The target is a WXG100 family type VII secretion target from Streptomycetaceae. Its site is a long, mostly helical surface, where aliphatic and aromatic side chains lie among polar and charged ones.

Target sequence: MGDQSSQQKVPNPAVTDLKNLRKDLATDVETYRDALESTASDMGGKKVWTGKAASDWEKQVTHQRSQVKTQVDKLLPIIDAEIAKLPAEVSPAEAKQYYMDQRMYT

The starting design is a 71-residue minibinder with two helices: MKELIILLQRIIEILRQAKEQLEPIAEESGSDAARKAARFLERIIRLLRRSKKRVRGFEGVLEESEEEEEE

Backbone model:
Amino acid sequence: MGDQSSQQKVPNPAVTDLKNLRKDLATDVETYRDALESTASDMGGKKVWTGKAASDWEKQVTHQRSQVKTQVDKLLPIIDAEIAKLPAEVSPAEAKQYYMDQRMYT
Amino acid sequence: MKELIILLQRIIEILRQAKEQLEPIAEESGSDAARKAARFLERIIRLLRRSKKRVRGFEGVLEESEEEEEE
């Protein structure tokens, strides 16, 4: 009884593309997460603008800074959940269909 | 994937608000530091918009594949 290679499954290209998207996002996630901290602290380590308007903006940015961190922290877990929904391997026909669909959305 | 798109848009809006409040302060004070910060935020927003566009494109491809076009 011979080996049945008719199940030549290939890695799911949707999983591969989602993992690549995840990798690209992970590279930039810390930049997004800390964007408003970098703004506030990269002004030379000392305040270069002072007064009530600057102080008010710093207070407002503090709230938005916390919101950004909370939202950014959700990015990678959400994409991981999407990857987990997909089969790890698919038939060559299914992979071909994915590539055809992908070209339509370029 | 809709959840991811919504999340990215929310982050963009928060940063855009911070940038829009920073710009008039930079103009009034003449602060190079505030102007530089606004340009940094603009660059971050562009990166997020690119990521959002990639996710939208991918969502469309996945929705067609999820309809189970098994030959």

All structures and binding outcomes here are computed, not measured. Each round mutates the running best, initially the starting design, and mutations carry forward only if the variant improves on it.

Round 1 makes L41F and L48W in the binder's second helix, where the leucines touch target Leu36 and Tyr32, respectively. How does this variant fare against the running best?

It is predicted to fare worse. Binder Phe41 meets target Gln64, while Trp48 trades target Tyr32 for Leu25, Asp28, Val29 and Leu75. The rings may be too bulky to sit where the leucines do.

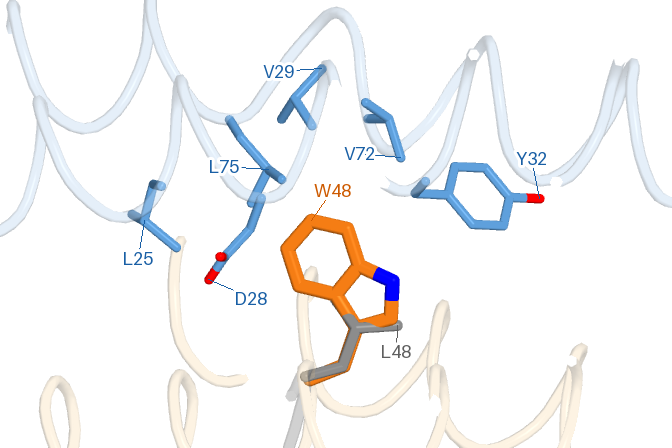
L48W, with the old side chain gray, the new one orange and target residues blue, including Leu25, Asp28 and Tyr32. Throughout, dashed lines are the polar contacts of just the one model drawn; some don't hold up in repeat predictions, and the text doesn't count them.

Round 2 pairs L41M with E64R. Binder Leu41 touches target Leu36, and Glu64 rests on target Tyr105, near the like-charged Asp101. Is binding worse or better?

Worse, in the prediction. Binder Met41 keeps its partner and Arg64 forms a salt bridge with target Asp101. That pairing looks favorable, so the cost may lie in methionine's flexibility or in packing lost elsewhere.

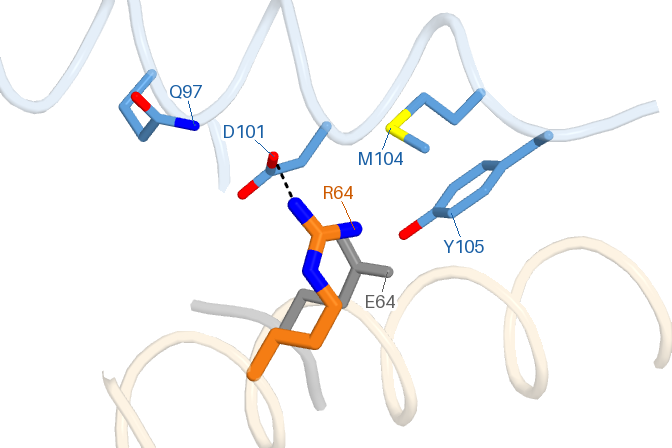
E64R beside target Asp101, Met104 and Tyr105.

Round 3 makes V55H and E70D in the second helix. Binder Val55 sits against target Leu21, and Glu70 has no lasting partner. Do these mutations leave binding intact?

No, they severely impair predicted binding. Binder His55 still meets target Leu21, and Asp70 stays free. A polar ring probably suits this hydrophobic spot poorly.

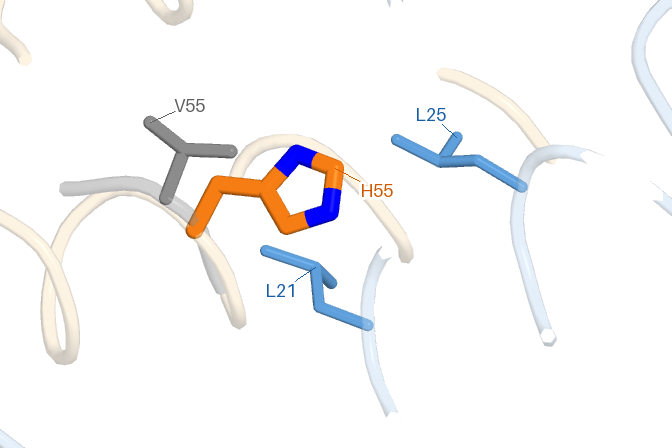
V55H beside target Leu21 and Leu25.

Round 4 combines L22Y and R54K. Binder Leu22, in the first helix, lies against target Trp49 and Trp57, while Arg54 touches target Leu21 and pairs with Asp24. How does the variant compare?

It fares worse in the model. Binder Tyr22 hydrogen-bonds to target Thr39 and touches Met43 and Trp57, but leaves Trp49. Binder Lys54 keeps only the salt bridge. Either loss of packing could matter.

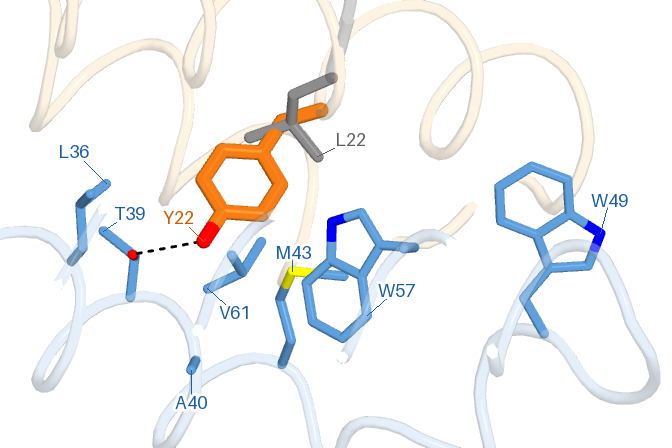
L22Y among target Thr39, Met43, Trp49 and Trp57.

Round 5 makes L48H and E70D, changing the binder leucine that touches target Tyr32 and the free glutamate near the chain's end. Is binding better or worse?

Far worse, by prediction. Binder His48 meets target Leu25 instead, and the whole binder shifts. Histidine likely cannot replace leucine's nonpolar fit against the tyrosine.

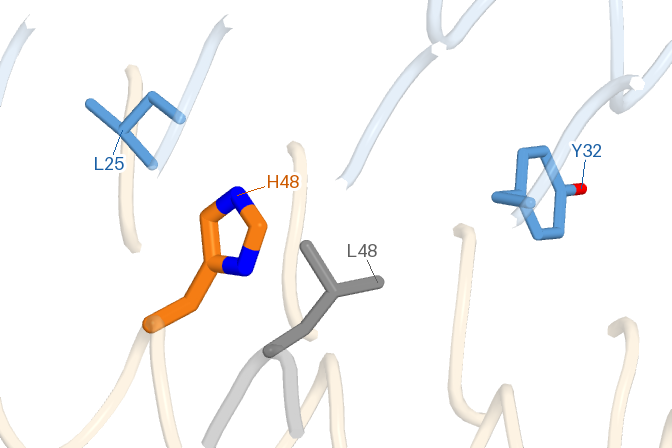
L48H with target Leu25 and Tyr32.

Round 6 brings A18Y and A34Q, one in each helix. Binder Ala18 touches target Leu36, and Ala34 touches target Trp49. Does binding remain intact?

No, computed binding falls sharply. Binder Tyr18 reaches target Leu36, Trp57, Val61 and Gln64, while Gln34 moves to target Met43. Despite the added contacts, larger side chains may crowd places where alanine lets the helices approach closely.

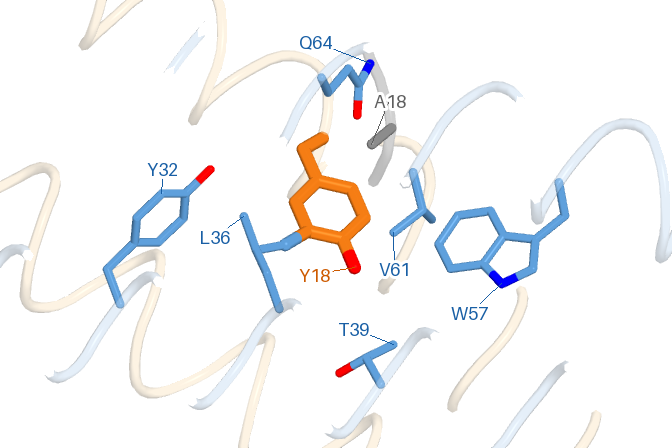
A18Y among target Leu36, Trp57, Val61 and Gln64.

Round 7 makes I11V and L62F. Binder Ile11, in the first helix, contacts target Gln71, Val72 and Leu75, while Leu62 only grazes target Ala14. How does this pair fare?

It is expected to fare worse. Binder Phe62 engages target Ala14, Leu18 and Leu86, but the shorter Val11 no longer reaches target Leu75, which may outweigh the gain.

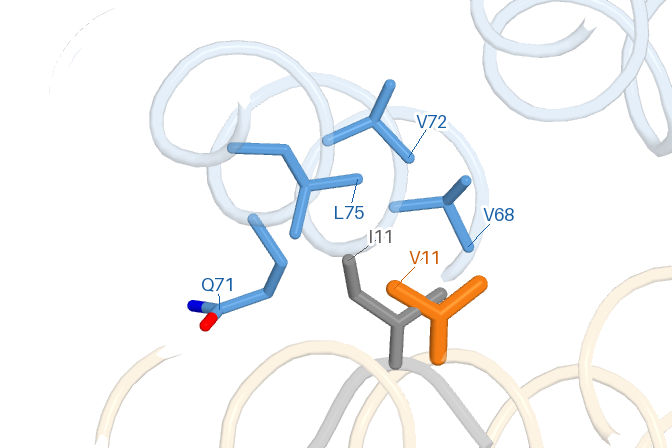
I11V beside target Gln71, Val72 and Leu75.

Round 8 joins Q21D to S65K. Binder Gln21 lies against target Gln60 and hydrogen-bonds to it, while Ser65 skims target Tyr98 and Asp101. Is binding worse or better?

Worse, as modelled. Binder Asp21 keeps the hydrogen bond without the packing, and Lys65 remains peripheral. These small changes do not clearly explain the result.

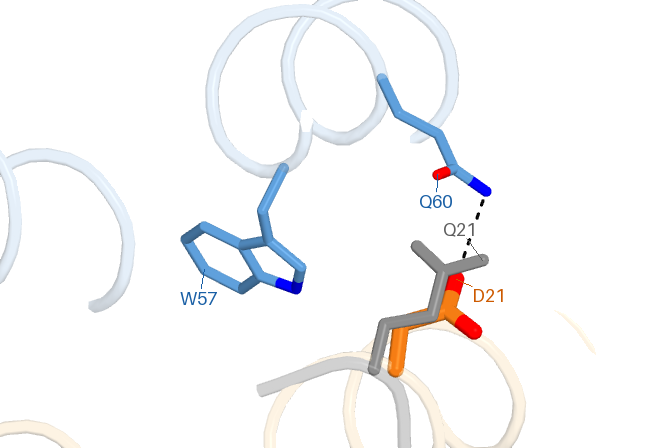
Q21D with target Trp57 and Gln60.

Round 9 changes two binder neighbors with Q21L and L22G. The glutamine contacts target Gln60, and the leucine target Trp49 and Trp57. Is binding preserved?

No, predicted binding is impaired. Binder Leu21 rests on target Trp57 and Gln60, but Gly22 hardly reaches that tryptophan. Glycine removes a hydrophobic side chain and may also loosen the helix.

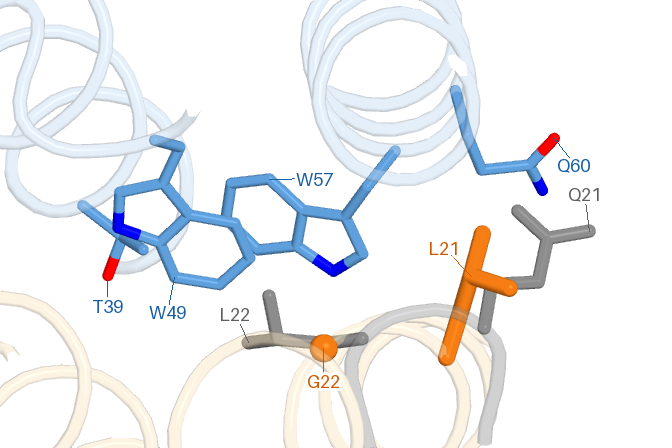
Q21L and L22G near target Trp49, Trp57 and Gln60.

Round 10 makes F40D and L48F in the second helix, where the original residues touch target Ala35 and Tyr32, respectively. How does the variant stand against the running best?

It is computed to fare worse. Binder Asp40 puts a charge against the nonpolar target Ala35. Phe48 leaves target Tyr32 for Leu25, Asp28 and Val29, again suggesting that rings fit poorly here.

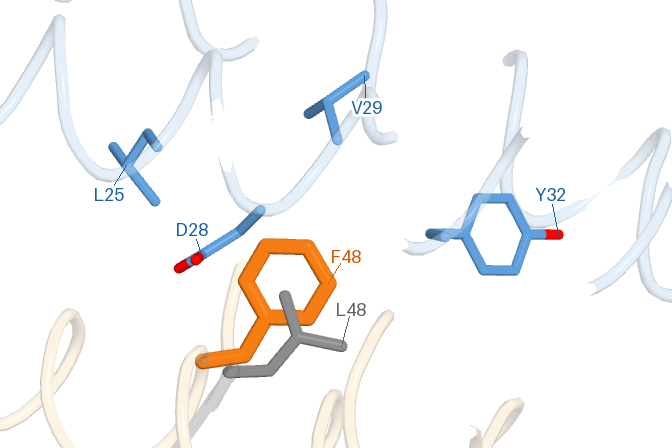
L48F among target Leu25, Asp28, Val29 and Tyr32.

Round 11 puts L8R and Q21R into the first helix. Binder Leu8 touches target Leu75, and Gln21 hydrogen-bonds to target Gln60. Does binding get better or worse?

It is predicted to get far worse. The binder cannot be placed reliably, so its new contacts are unknown. Burying arginine's charge against target Leu75 is a plausible cause.

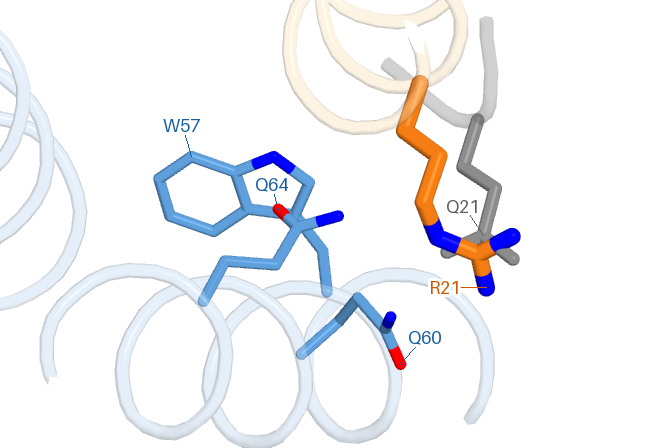
Q21R with target Trp57, Gln60 and Gln64.

Round 12 combines I25F and F58H. Binder Ile25 touches target Trp49 and Trp57. At the site's other end, binder Phe58 contacts target Ala14, Asp17, Leu18 and Tyr98. Do the mutations leave binding intact?

No, modelled binding weakens. Binder Phe25 meets target Met43, Val48 and Trp49 but loses Trp57, and His58 retains only target Asp17 and Leu18. Extra bulk at 25 or polarity at 58 could be responsible.

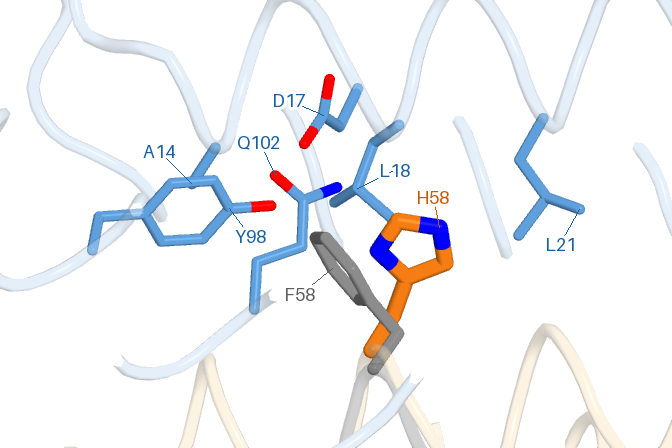
F58H among target Ala14, Asp17, Leu18 and Tyr98.

Round 13 makes L7F and L22E. Binder Leu7 lies along target Gln71, Lys74 and Leu75, and Leu22 against target Trp49 and Trp57. How does this variant fare?

Far worse in the prediction, which yields no trustworthy arrangement of the complex. Glutamate probably suits the hydrophobic tryptophan patch badly, though the phenylalanine may contribute.

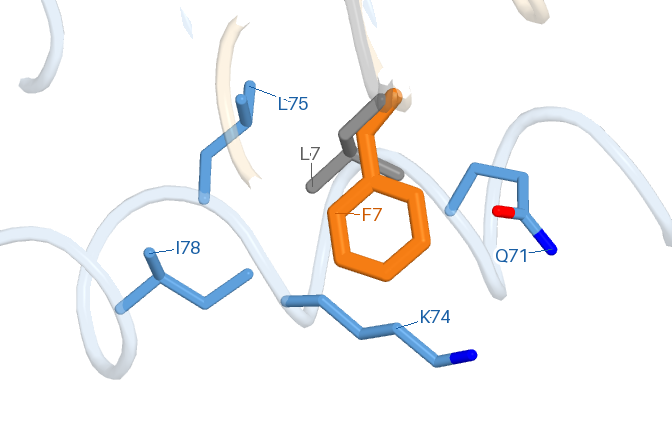
L7F, laid onto the earlier design's pose, beside target Gln71, Lys74, Leu75 and Ile78.

Round 14 pairs L22K with F40L. Binder Leu22 faces the same target tryptophans, and Phe40 covers target Ala35. Is binding worse or better?

Far worse, as computed, and again no dependable placement emerges. Position 22 seems to tolerate neither charge, although neither is tested alone.

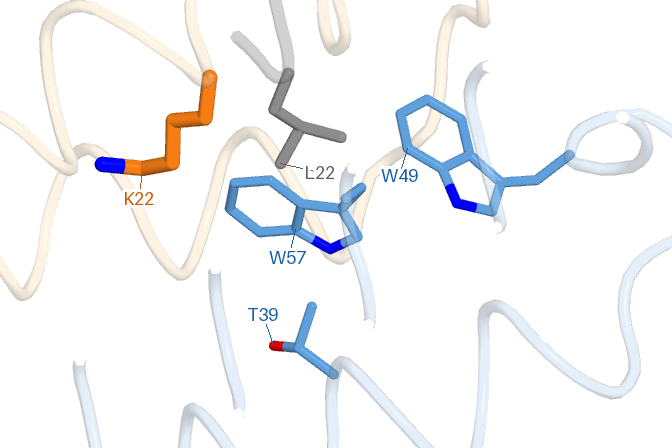
L22K with target Thr39, Trp49 and Trp57.

Round 15 makes I44V and G60K in the second helix. Binder Ile44 touches target Tyr32 and Ala35, while Gly60 brushes target Tyr105. Does binding stay intact?

Yes, and it is predicted to improve, so both mutations enter the running best. Binder Val44 keeps the same partners and Lys60 still only brushes the target, so these contacts offer little explanation. Replacing glycine may steady the helix, but the two effects cannot be separated.

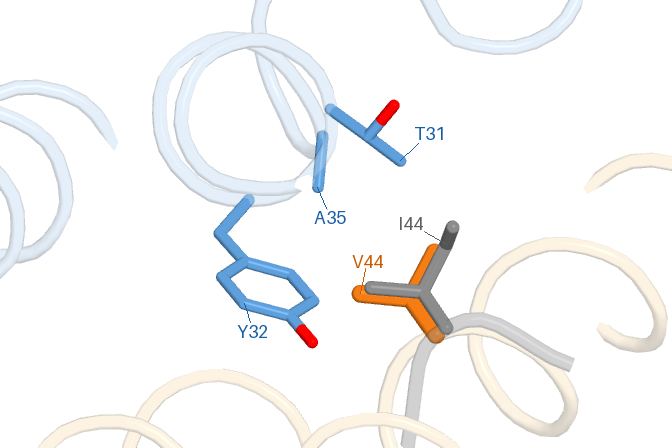
I44V beside target Thr31, Tyr32 and Ala35.

Round 16 adds L47M and F58L. Binder Leu47 touches target Tyr32, and Phe58 contacts target Ala14, Asp17, Leu18 and Tyr98. How does the variant compare with the running best?

It fares better in the model, and both mutations carry forward. Binder Met47 spans target Asp28 and Tyr32, Leu58 meets target Asp17 and Leu21, and binder Val55 regains a contact with target Leu21 lost in the previous round. Methionine's reach may help, as may a smaller side chain at 58 that, unlike histidine, is nonpolar.

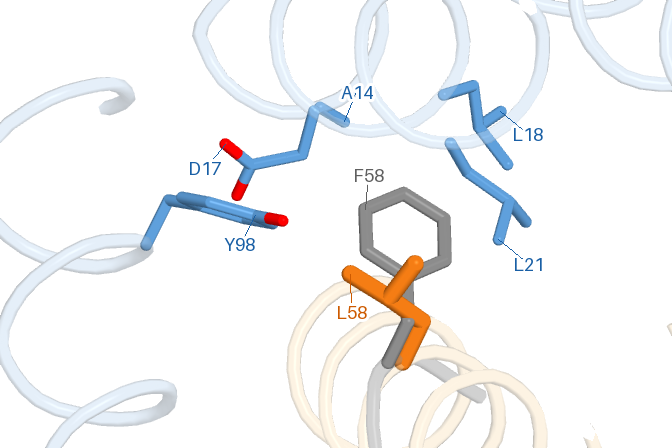
F58L among target Asp17, Leu18, Leu21 and Tyr98.

Round 17 makes I14V and E70V. Binder Ile14, in the first helix, touches target Gln64, Gln67 and Val68, while binder Glu70 has no regular partner. Is binding better or worse?

Neither: predicted binding is about unchanged, and the running best stays. Binder Val14 keeps the same partners. Binder Arg10 loses its hydrogen bond to target Gln71, apparently at little cost.

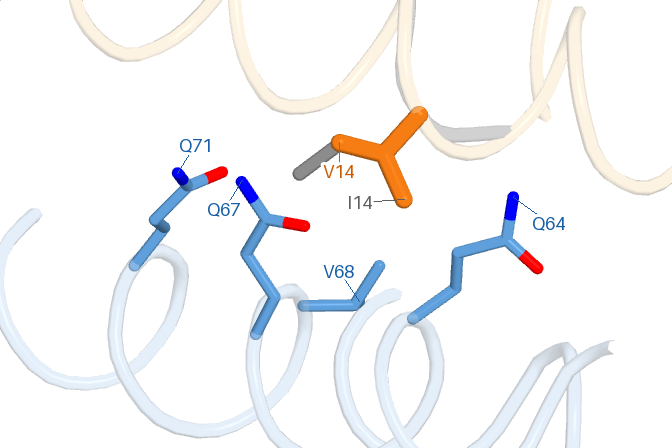
I14V beside target Gln64, Gln67 and Val68.

Round 18 combines L7W and L22I. Binder Leu7 contacts target Gln71, Lys74 and Leu75, and Leu22 contacts target Trp49 and Trp57. Is binding left intact?

No, it is expected to weaken. Binder Trp7 exchanges target Leu75 for Ile78, and Ile22 exchanges target Trp49 for Met43. Both remain hydrophobic, which suggests that shape matters too.

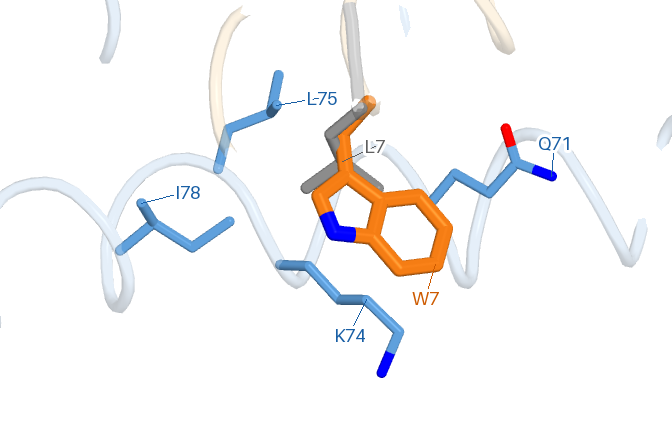
L7W beside target Gln71, Lys74, Leu75 and Ile78.

The best design overall comes from round 16. It carries I44V, L47M, F58L and G60K, and is predicted to bind far better than the start, in a confidently modelled complex.

Final sequence: MKELIILLQRIIEILRQAKEQLEPIAEESGSDAARKAARFLERVIRMLRRSKKRVRGLEKVLEESEEEEEE

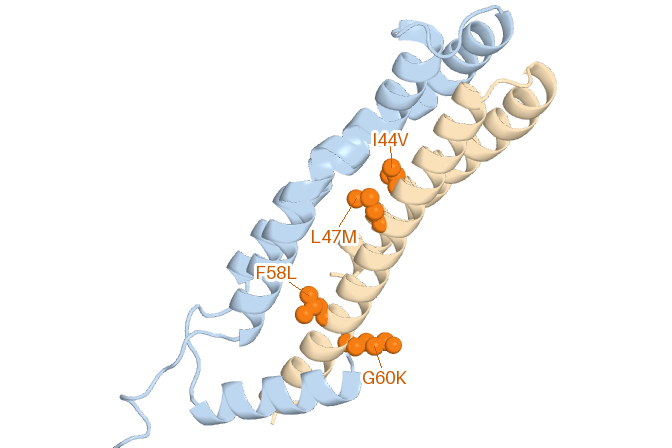
The whole final complex, with the target pale blue, the binder pale orange and side chains that differ from the start as orange spheres.

The predictions favor two helices with a closely fitted, largely aliphatic face. On the first, binder Leu4, Leu7, Leu8 and Ile11 gather around target Leu75, while binder Leu22 and Ile25 cover target Trp49 and Trp57. Binder position 14 appears to accept isoleucine or valine, and positions 18 and 34 seem best kept small.

On the second helix, binder Val44, Met47 and Leu48 surround target Tyr32. Binder Val55 and Leu58 supply nonpolar contact with target Leu21, and binder Arg54 pairs with target Asp24. Further along, binder Val61 meets target Tyr98, and the helix-friendly Lys60 lies against target Tyr105.

Because the mutations come in pairs, rules for single positions remain inferences. The predictions disfavor charge at binder positions 8 and 22, glycine at 22, histidine at 55 and 58, and rings at 48. They also caution against enlarging a side chain to reach new partners when it gives up its hold on target Tyr32, Trp49, Trp57 or Leu75.